# Tracing a nanobody's interface with a dynein light chain

The target was a dynein light chain from Anaeramoeba flamelloides, and the binder was a 126-residue nanobody.

Target sequence: MSNQKTPILFIEIEGNDMKNEMRRDAVEVAVQGLNNQKLTSELEVAKFIKKKFDSKYGETWVCVVGSEFGSVVTPMPGHYILFRVGNMSIQLFKLKK

Starting nanobody: QVQLQESGGGLVAAGGSLRLSCAASGNIPSINIMGWYRQAPGKERELVASIYRDGSLDYADSVKGRFTISRDNAKNTVYLAMASLKPEDTAVYYCAAFVIIPLDDNDNALKFVEYWGQGTQVTVSS

In silico complex, binder last:
Amino acid sequence: MSNQKTPILFIEIEGNDMKNEMRRDAVEVAVQGLNNQKLTSELEVAKFIKKKFDSKYGETWVCVVGSEFGSVVTPMPGHYILFRVGNMSIQLFKLKK
Amino acid sequence: QVQLQESGGGLVAAGGSLRLSCAASGNIPSINIMGWYRQAPGKERELVASIYRDGSLDYADSVKGRFTISRDNAKNTVYLAMASLKPEDTAVYYCAAFVIIPLDDNDNALKFVEYWGQGTQVTVSS
């Protein structure tokens, strides 16, 4: 009988202006994408997160996934988050209309 | 802590059906992901199906169209309806729950915690 314990991962929000529900959705969708074994690259995870957010919150989201990067963006107010899931950084924001 | 209790496993003939249940209990703020994994002898544990807080579903390709995951939020219980069972589905089936726990009042630091059940045997005879 196997009773596996998996290591605890930390999530740290490095910057955001989202309301609570959207912020929680961002973290959950990122964890979903990173947990999905069919998504084998950072690009596939980014596409997954973007698709989920476009569907729920309307187009046009941009998502960047990587272990380390720098960026400067001017997102729609209230539609920006930068966070880490373990060693993976995720930047998710909506373009201004 | 979250405690998971699986039930519904057993022996079934090929082509048959089973329904697995997994009840979550304990002091949990919110379960973000619940799912079923399986492990056959000599093989790695693999995802079977997951259900997310927003209702999204994921299925392994090998079970898509035959298995259905569902949830009763009032009971913190997830189900796996298994139909058209094949001998290749023989495995120990584990329930898992994944919880994102805030570490501060502003949700700026969080941890991802996994809980696992003890497993239930499913055996499909040919």
């Amino acid at each position: 009988m196997s009773n596996q314990k998996t290591p605890i991962l930390f999530i740290e929000i490095e910057g955001n202006d989202m309301k609570n529900e959207m912020r929680r959705d961002a973290v959950e969708v990122a964890v979903q994408g990173l947990n999905n074994q069919k998504l084998t690259s950072e690009l596939e995870v980014a596409k997954f997160i973007k698709k989920k957010f476009d569907s729920k919150y309307g187009e046009t989201w941009v998502c960047v996934v990587g272990s380390e990067f720098g960026s400067v963006v001017t997102p729609m107010p209230g539609h920006y988050i930068l966070f880490r899931v373990g060693n993976m950084s995720i930047q998710l924001f909506k373009l201004k209309k | 802590q979250v405690q998971l209790q699986e039930s519904g496993g057993g022996l079934v003939a090929a082509g048959g059906s089973l329904r697995l249940s997994c009840a979550a209990s304990g002091n949990i703020p919110s379960i973000n992901i619940m799912g079923w994994y399986r492990q056959a002898p000599g093989k790695e544990r693999e995802l079977v199906a997951s259900i997310y807080r927003d209702g999204s579903l994921d299925y392994a390709d090998s079970v898509k169209g035959r298995f259905t995951i569902s949830r009763d939020n009032a009971k913190n219980t997830v189900y796996l309806a298994m139909a058209s069972l094949k001998p290749e589905d023989t495995a120990v089936y584990y329930c898992a729950a994944f919880v994102i726990i805030p570490l501060d009042d502003n949700d700026n630091a969080l941890k991802f915690v996994e809980y696992w059940g003890q497993g239930t045997q499913v055996t499909v005879s040919s």

The site spanned a target strand (L9 to I13), a helix (around E21 to N35) and nearby lysines. The nanobody's CDR3 loop paired with the strand through backbone hydrogen bonds, while CDR2 faced the helix. Numbering is sequential along each chain, rather than by an antibody scheme.

All structures and binding effects here were computed, and none was tested experimentally. Each trial made one replacement in the baseline, the best nanobody up to that point.

## L110I

In CDR3, L110 made a backbone hydrogen bond with target I11 and packed against I11 and I13. With isoleucine, predicted binding was sharply reduced. No reliable pose emerged, perhaps because branching next to the backbone fitted this strand pairing poorly.

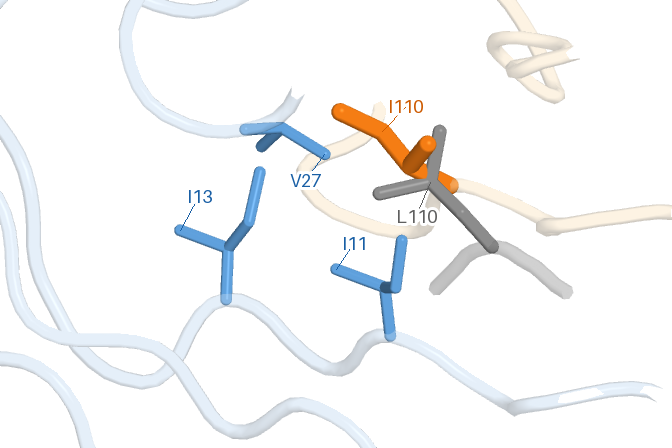
L110I with target I11, I13 and V27, showing the old side chain in gray, the new one in orange and target residues in blue. Only one of the repeated predictions is pictured each time, with dashes for its possible hydrogen bonds; a bond that most other predictions lack is treated as absent in the text.

## Y52H

Y52 in CDR2 rested against target Q32. The predicted effect of histidine was strongly negative. The complex could not be modelled with confidence, leaving no contacts to explain why.

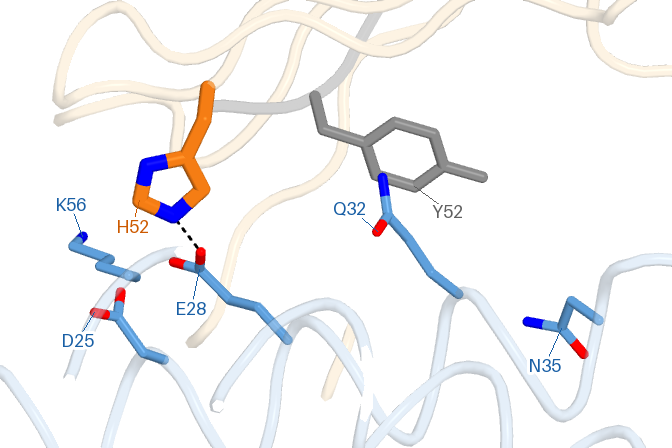
Y52H with target D25, E28, Q32, N35 and K56.

## A109I

A109 in CDR3 only grazed target I11. Predicted affinity increased with isoleucine, and this became the baseline. I109 itself just brushed target I11 and E12, but the pose shifted: binder N106, D107 and N108 gained hydrogen bonds to target R23, while K111 left target I8. The benefit was probably indirect, through repositioning of the loop.

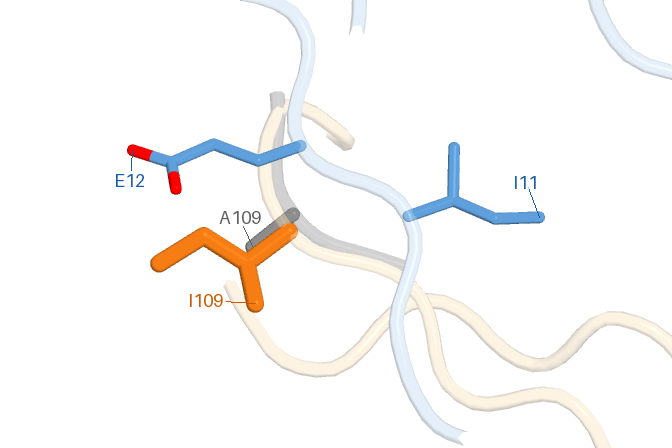
A109I beside target I11 and E12.

## I100F

I100 in CDR3 packed between target I11 and V31. Phenylalanine weakened the modelled interaction. The ring also reached target V27 and E28, but the pose moved. Binder D54 traded its salt bridge from target K52 to K56 and approached the like-charged D25, while S56 lost its bond to target Q32. The extra bulk may have displaced CDR2.

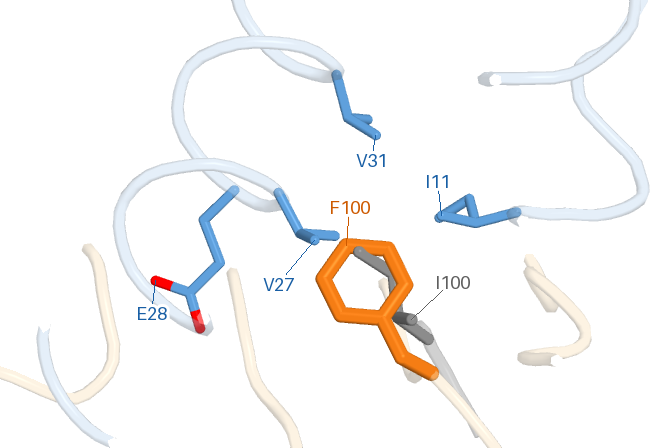
I100F with target I11, V27, E28 and V31.

## D54R

D54 in CDR2 formed a salt bridge with target K52. Reversing its charge was predicted to be very damaging. No dependable pose remained, plausibly because a long, positive side chain was unwelcome beside the target's lysines.

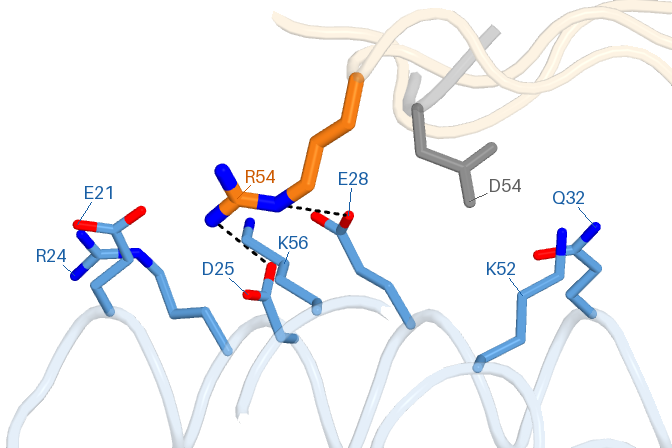
D54R with nearby target residues, including D25, K52 and K56.

## N106D

The backbone of N106 in CDR3 hydrogen-bonded to target R23. Predicted binding was essentially unchanged with aspartate, so the baseline stood. D106 hardly contacted R23, and binder D107 and N108 lost their bonds to it. Those bonds may therefore have mattered less than A109I suggested.

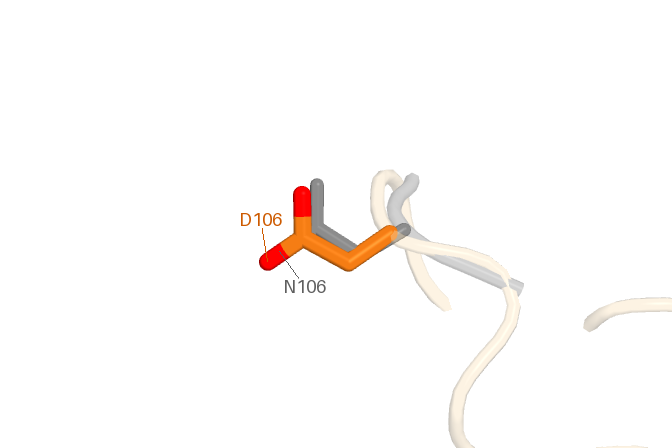
N106D, with no target residue near enough to be drawn.

## F112L

F112 in CDR3 packed against target I8, L9 and V31 and made a backbone bond with L9. Leucine was predicted to be advantageous and was carried forward. In a shifted pose, it gave up I8 but kept the other contacts. A smaller hydrophobic side chain may have settled more easily between strand and helix.

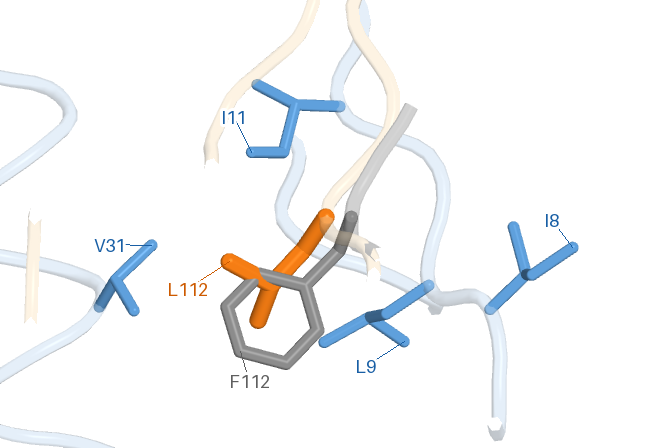
F112L with target I8, L9, I11 and V31.

## N32Y

N32 in CDR1 lay against target E28 and hydrogen-bonded to it. Predicted affinity decreased with tyrosine. The ring packed on target E28 and V31, but the hydrogen bond disappeared and the pose moved, suggesting too little room for it.

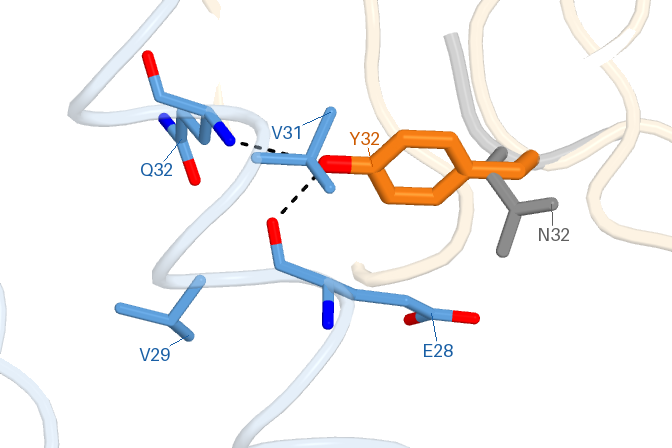
N32Y with target E28, V29, V31 and Q32.

## S56F

S56 in CDR2 hydrogen-bonded to target K52. Phenylalanine was predicted to be tolerated, without displacing the baseline. It leaned on target K56 instead, so packing may have offset the lost bond.

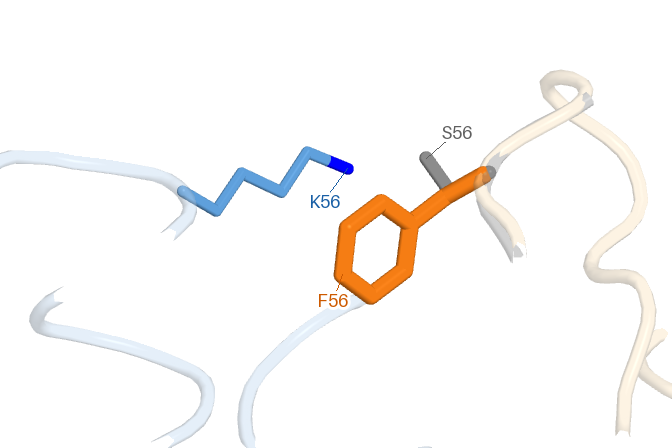
S56F beside target K56, with the old binder laid onto the new pose.

## L103I

L103 in CDR3 packed against target F10. Isoleucine left the modelled interaction about as strong, and leucine stayed. The F10 contact persisted, suggesting that either hydrophobic shape could cover this ring.

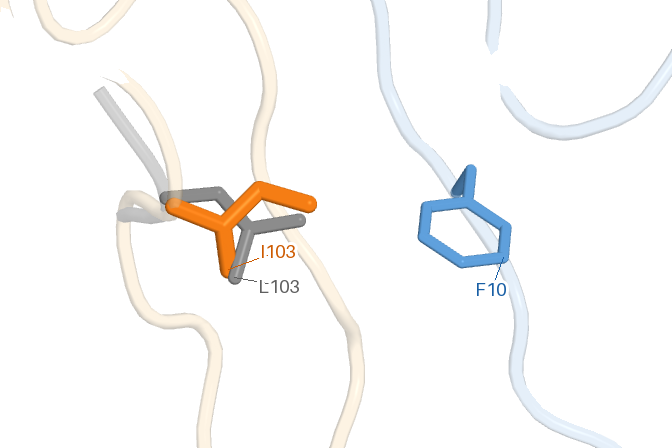
L103I beside target F10.

## D54Q

Binder D54 still held its salt bridge to target K52. The predicted effect of glutamine was negative. Q54 only skimmed target D25 and K56, so the likely cost was losing the bridge with no bond in its place.

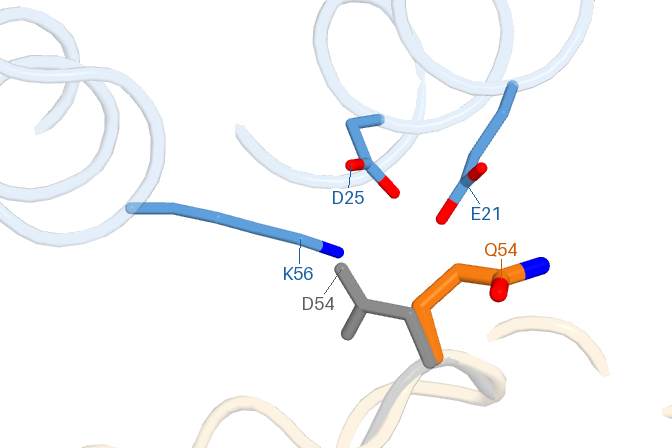
D54Q with target E21, D25 and K56, the old binder laid onto the new pose.

## R53S

R53 in CDR2 formed a salt bridge with target E28 but sat near the positive target R24. With serine, predicted binding improved, giving a new baseline. S53 hydrogen-bonded to E28 through both backbone and side chain, while binder N32 lost its bond there. Binder I33 gained packing on target V31, and framework R45 reached target Q37. Removing the bulky arginine may have allowed a closer fit.

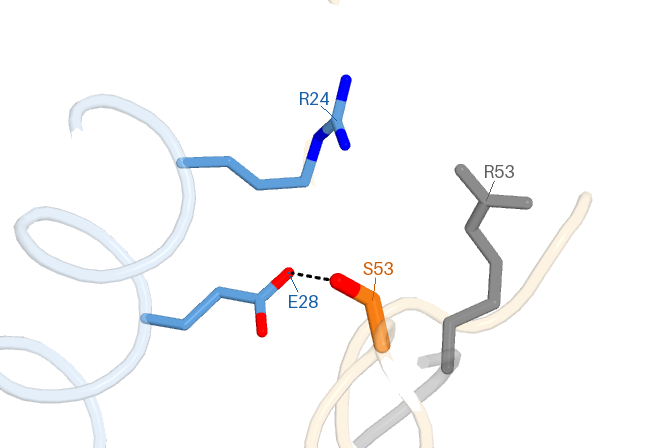
R53S with target R24 and E28, the old binder laid onto the new pose.

## D54S

Binder D54 now bridged to target K56, close to the like-charged D25. Serine made little difference to predicted affinity and was not adopted. It hydrogen-bonded to K56, and binder N32 regained its bond to target E28. Although the baseline had changed since the arginine and glutamine trials, together they suggested that this position suited a short side chain able to bond to a lysine.

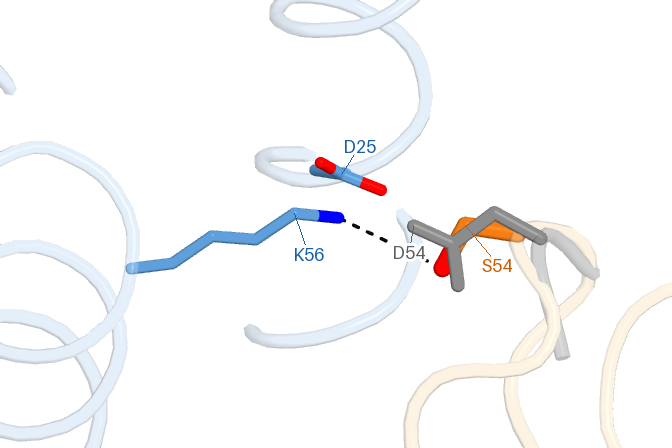
D54S with target D25 and K56.

## I33P

I33 in CDR1 packed against target E28, V31 and Q32. The modelled interaction became much weaker with proline. P33 made no lasting target contact, the pose shifted, and framework Y37 and E44 lost target contacts too. Proline probably removed important packing and may also have distorted the backbone.

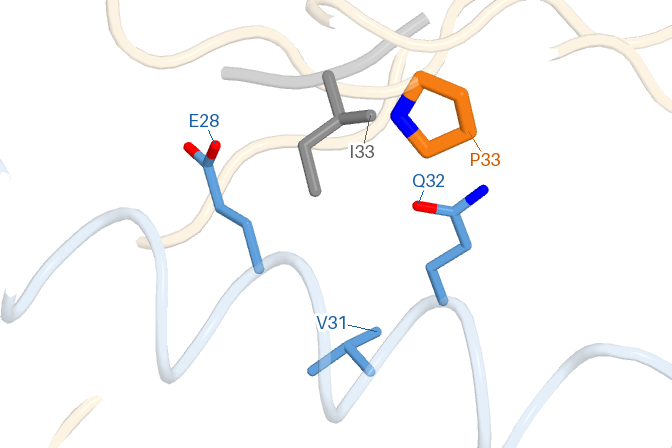
I33P with target E28, V31 and Q32.

## D58S

D58 in CDR2 lightly touched target F48 and K52. The predicted effect of serine was neutral, and aspartate remained. S58 grazed target N36 and K38 instead, suggesting that this position contributed little in that pose.

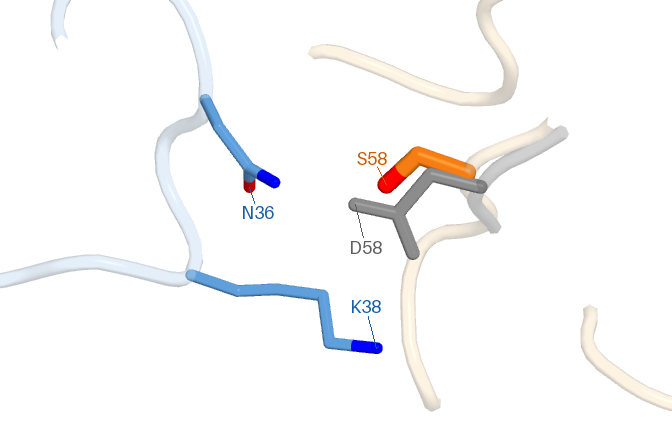
D58S with target N36 and K38, the old binder laid onto the new pose.

## Y52T

By now, binder Y52 packed against target E28, V29, Q32 and K52. Threonine strengthened the modelled interaction and joined the baseline. It kept only the E28 and Q32 contacts. Binder N32 regained its bond to E28, and framework Y37 switched its hydrogen bond from target Q32 to the backbone of N35. A compact side chain may have let its neighbours settle better, although size alone could not explain the result with histidine.

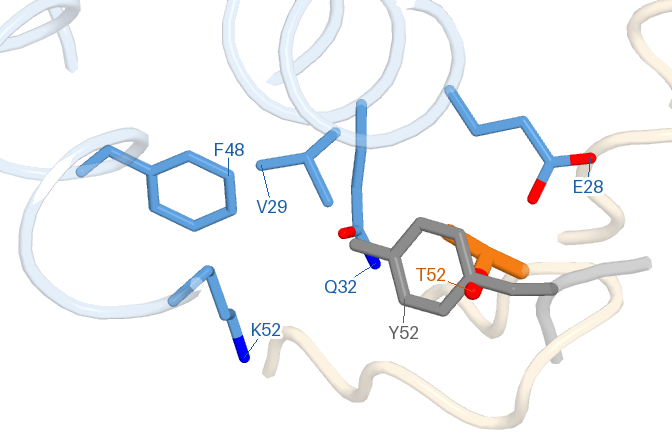
Y52T with target E28, V29, Q32, F48 and K52.

## S53K

Binder S53 hydrogen-bonded to target E28. Lysine was predicted to be tolerated but brought no gain, so serine stayed. K53 gave up those bonds and packed against target R24 despite their like charges, while binder D54 lost its bridge to target K56. Charge repulsion alone was thus unlikely to explain why serine had outdone arginine.

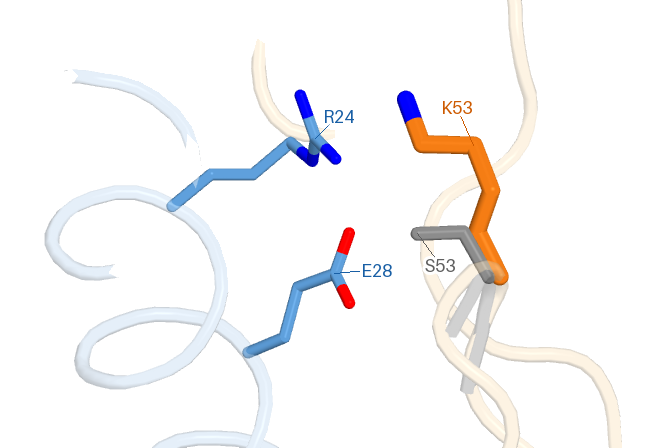
S53K with target R24 and E28.

## I51F

I51 in CDR2 had only marginal contact with target Q32. Predicted binding held steady with phenylalanine, which was not kept. Its contact was equally faint, probably explaining the indifference, although framework E46 gained a salt bridge to target K38.

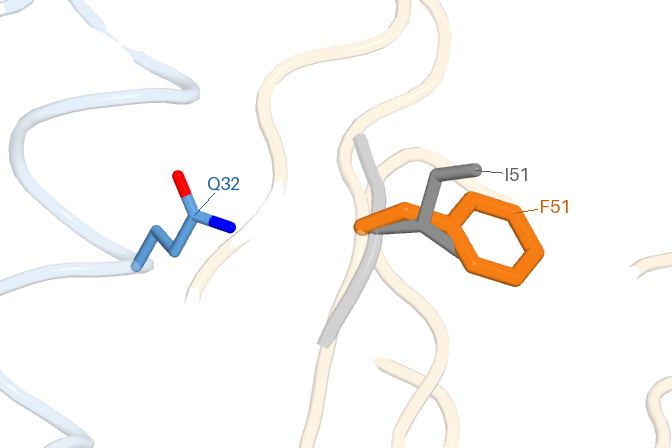
I51F beside target Q32.

## N32G

Binder N32 was again packed against target E28 and hydrogen-bonded to it. Glycine left predicted affinity about the same, and the baseline was retained. G32 scarcely reached E28, while binder F98 gained packing on target V31. The hydrogen bond thus appeared dispensable, making bulk the likelier problem with tyrosine.

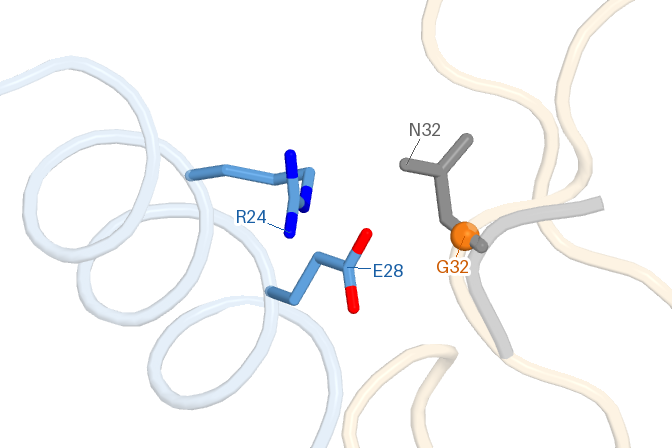
N32G with target R24 and E28.

## The final design

The best design combined A109I + F112L + R53S + Y52T. Its predicted binding was far better than the starting nanobody's, and its interface was modelled with confidence.

Final sequence: QVQLQESGGGLVAAGGSLRLSCAASGNIPSINIMGWYRQAPGKERELVASITSDGSLDYADSVKGRFTISRDNAKNTVYLAMASLKPEDTAVYYCAAFVIIPLDDNDNILKLVEYWGQGTQVTVSS

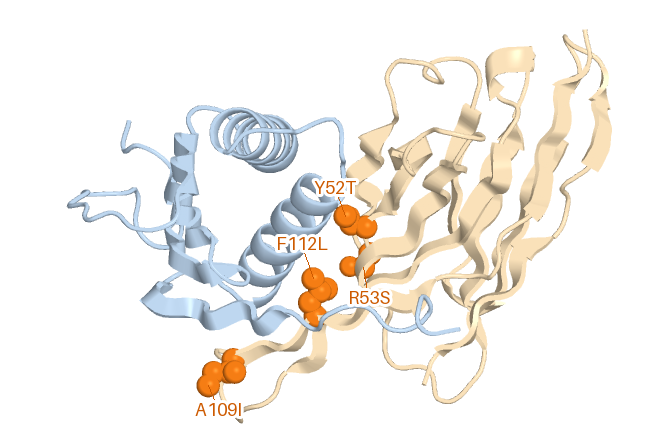
The whole final complex, with the target in pale blue, the binder in pale orange and the side chains that differ from the start as orange spheres.

## What this target wants from a binder

The predictions favored a CDR3 that paired its backbone with the target strand, joining binder N108, L110 and L112 to target I13, I11 and L9. Leucine suited binder positions 110 and 112, and isoleucine suited 100 and 109. Either served at 103, against target F10.

Along the helix, the models favored binder I33 packed on target E28, V31 and Q32, with small hydroxyl-bearing side chains nearby: threonine at 52 and serine at 53. Binder position 54 did best with aspartate or serine, each able to bond to a target lysine. Positions 51, 56, 58 and 106 each tolerated the one alternative tried.

The predictions argued against aromatic bulk at binder positions 32 and 100, proline at 33, histidine at 52, arginine or glutamine at 54, and isoleucine at 110. Touching more target residues was no sure guide, since three of the four retained replacements made a side chain smaller.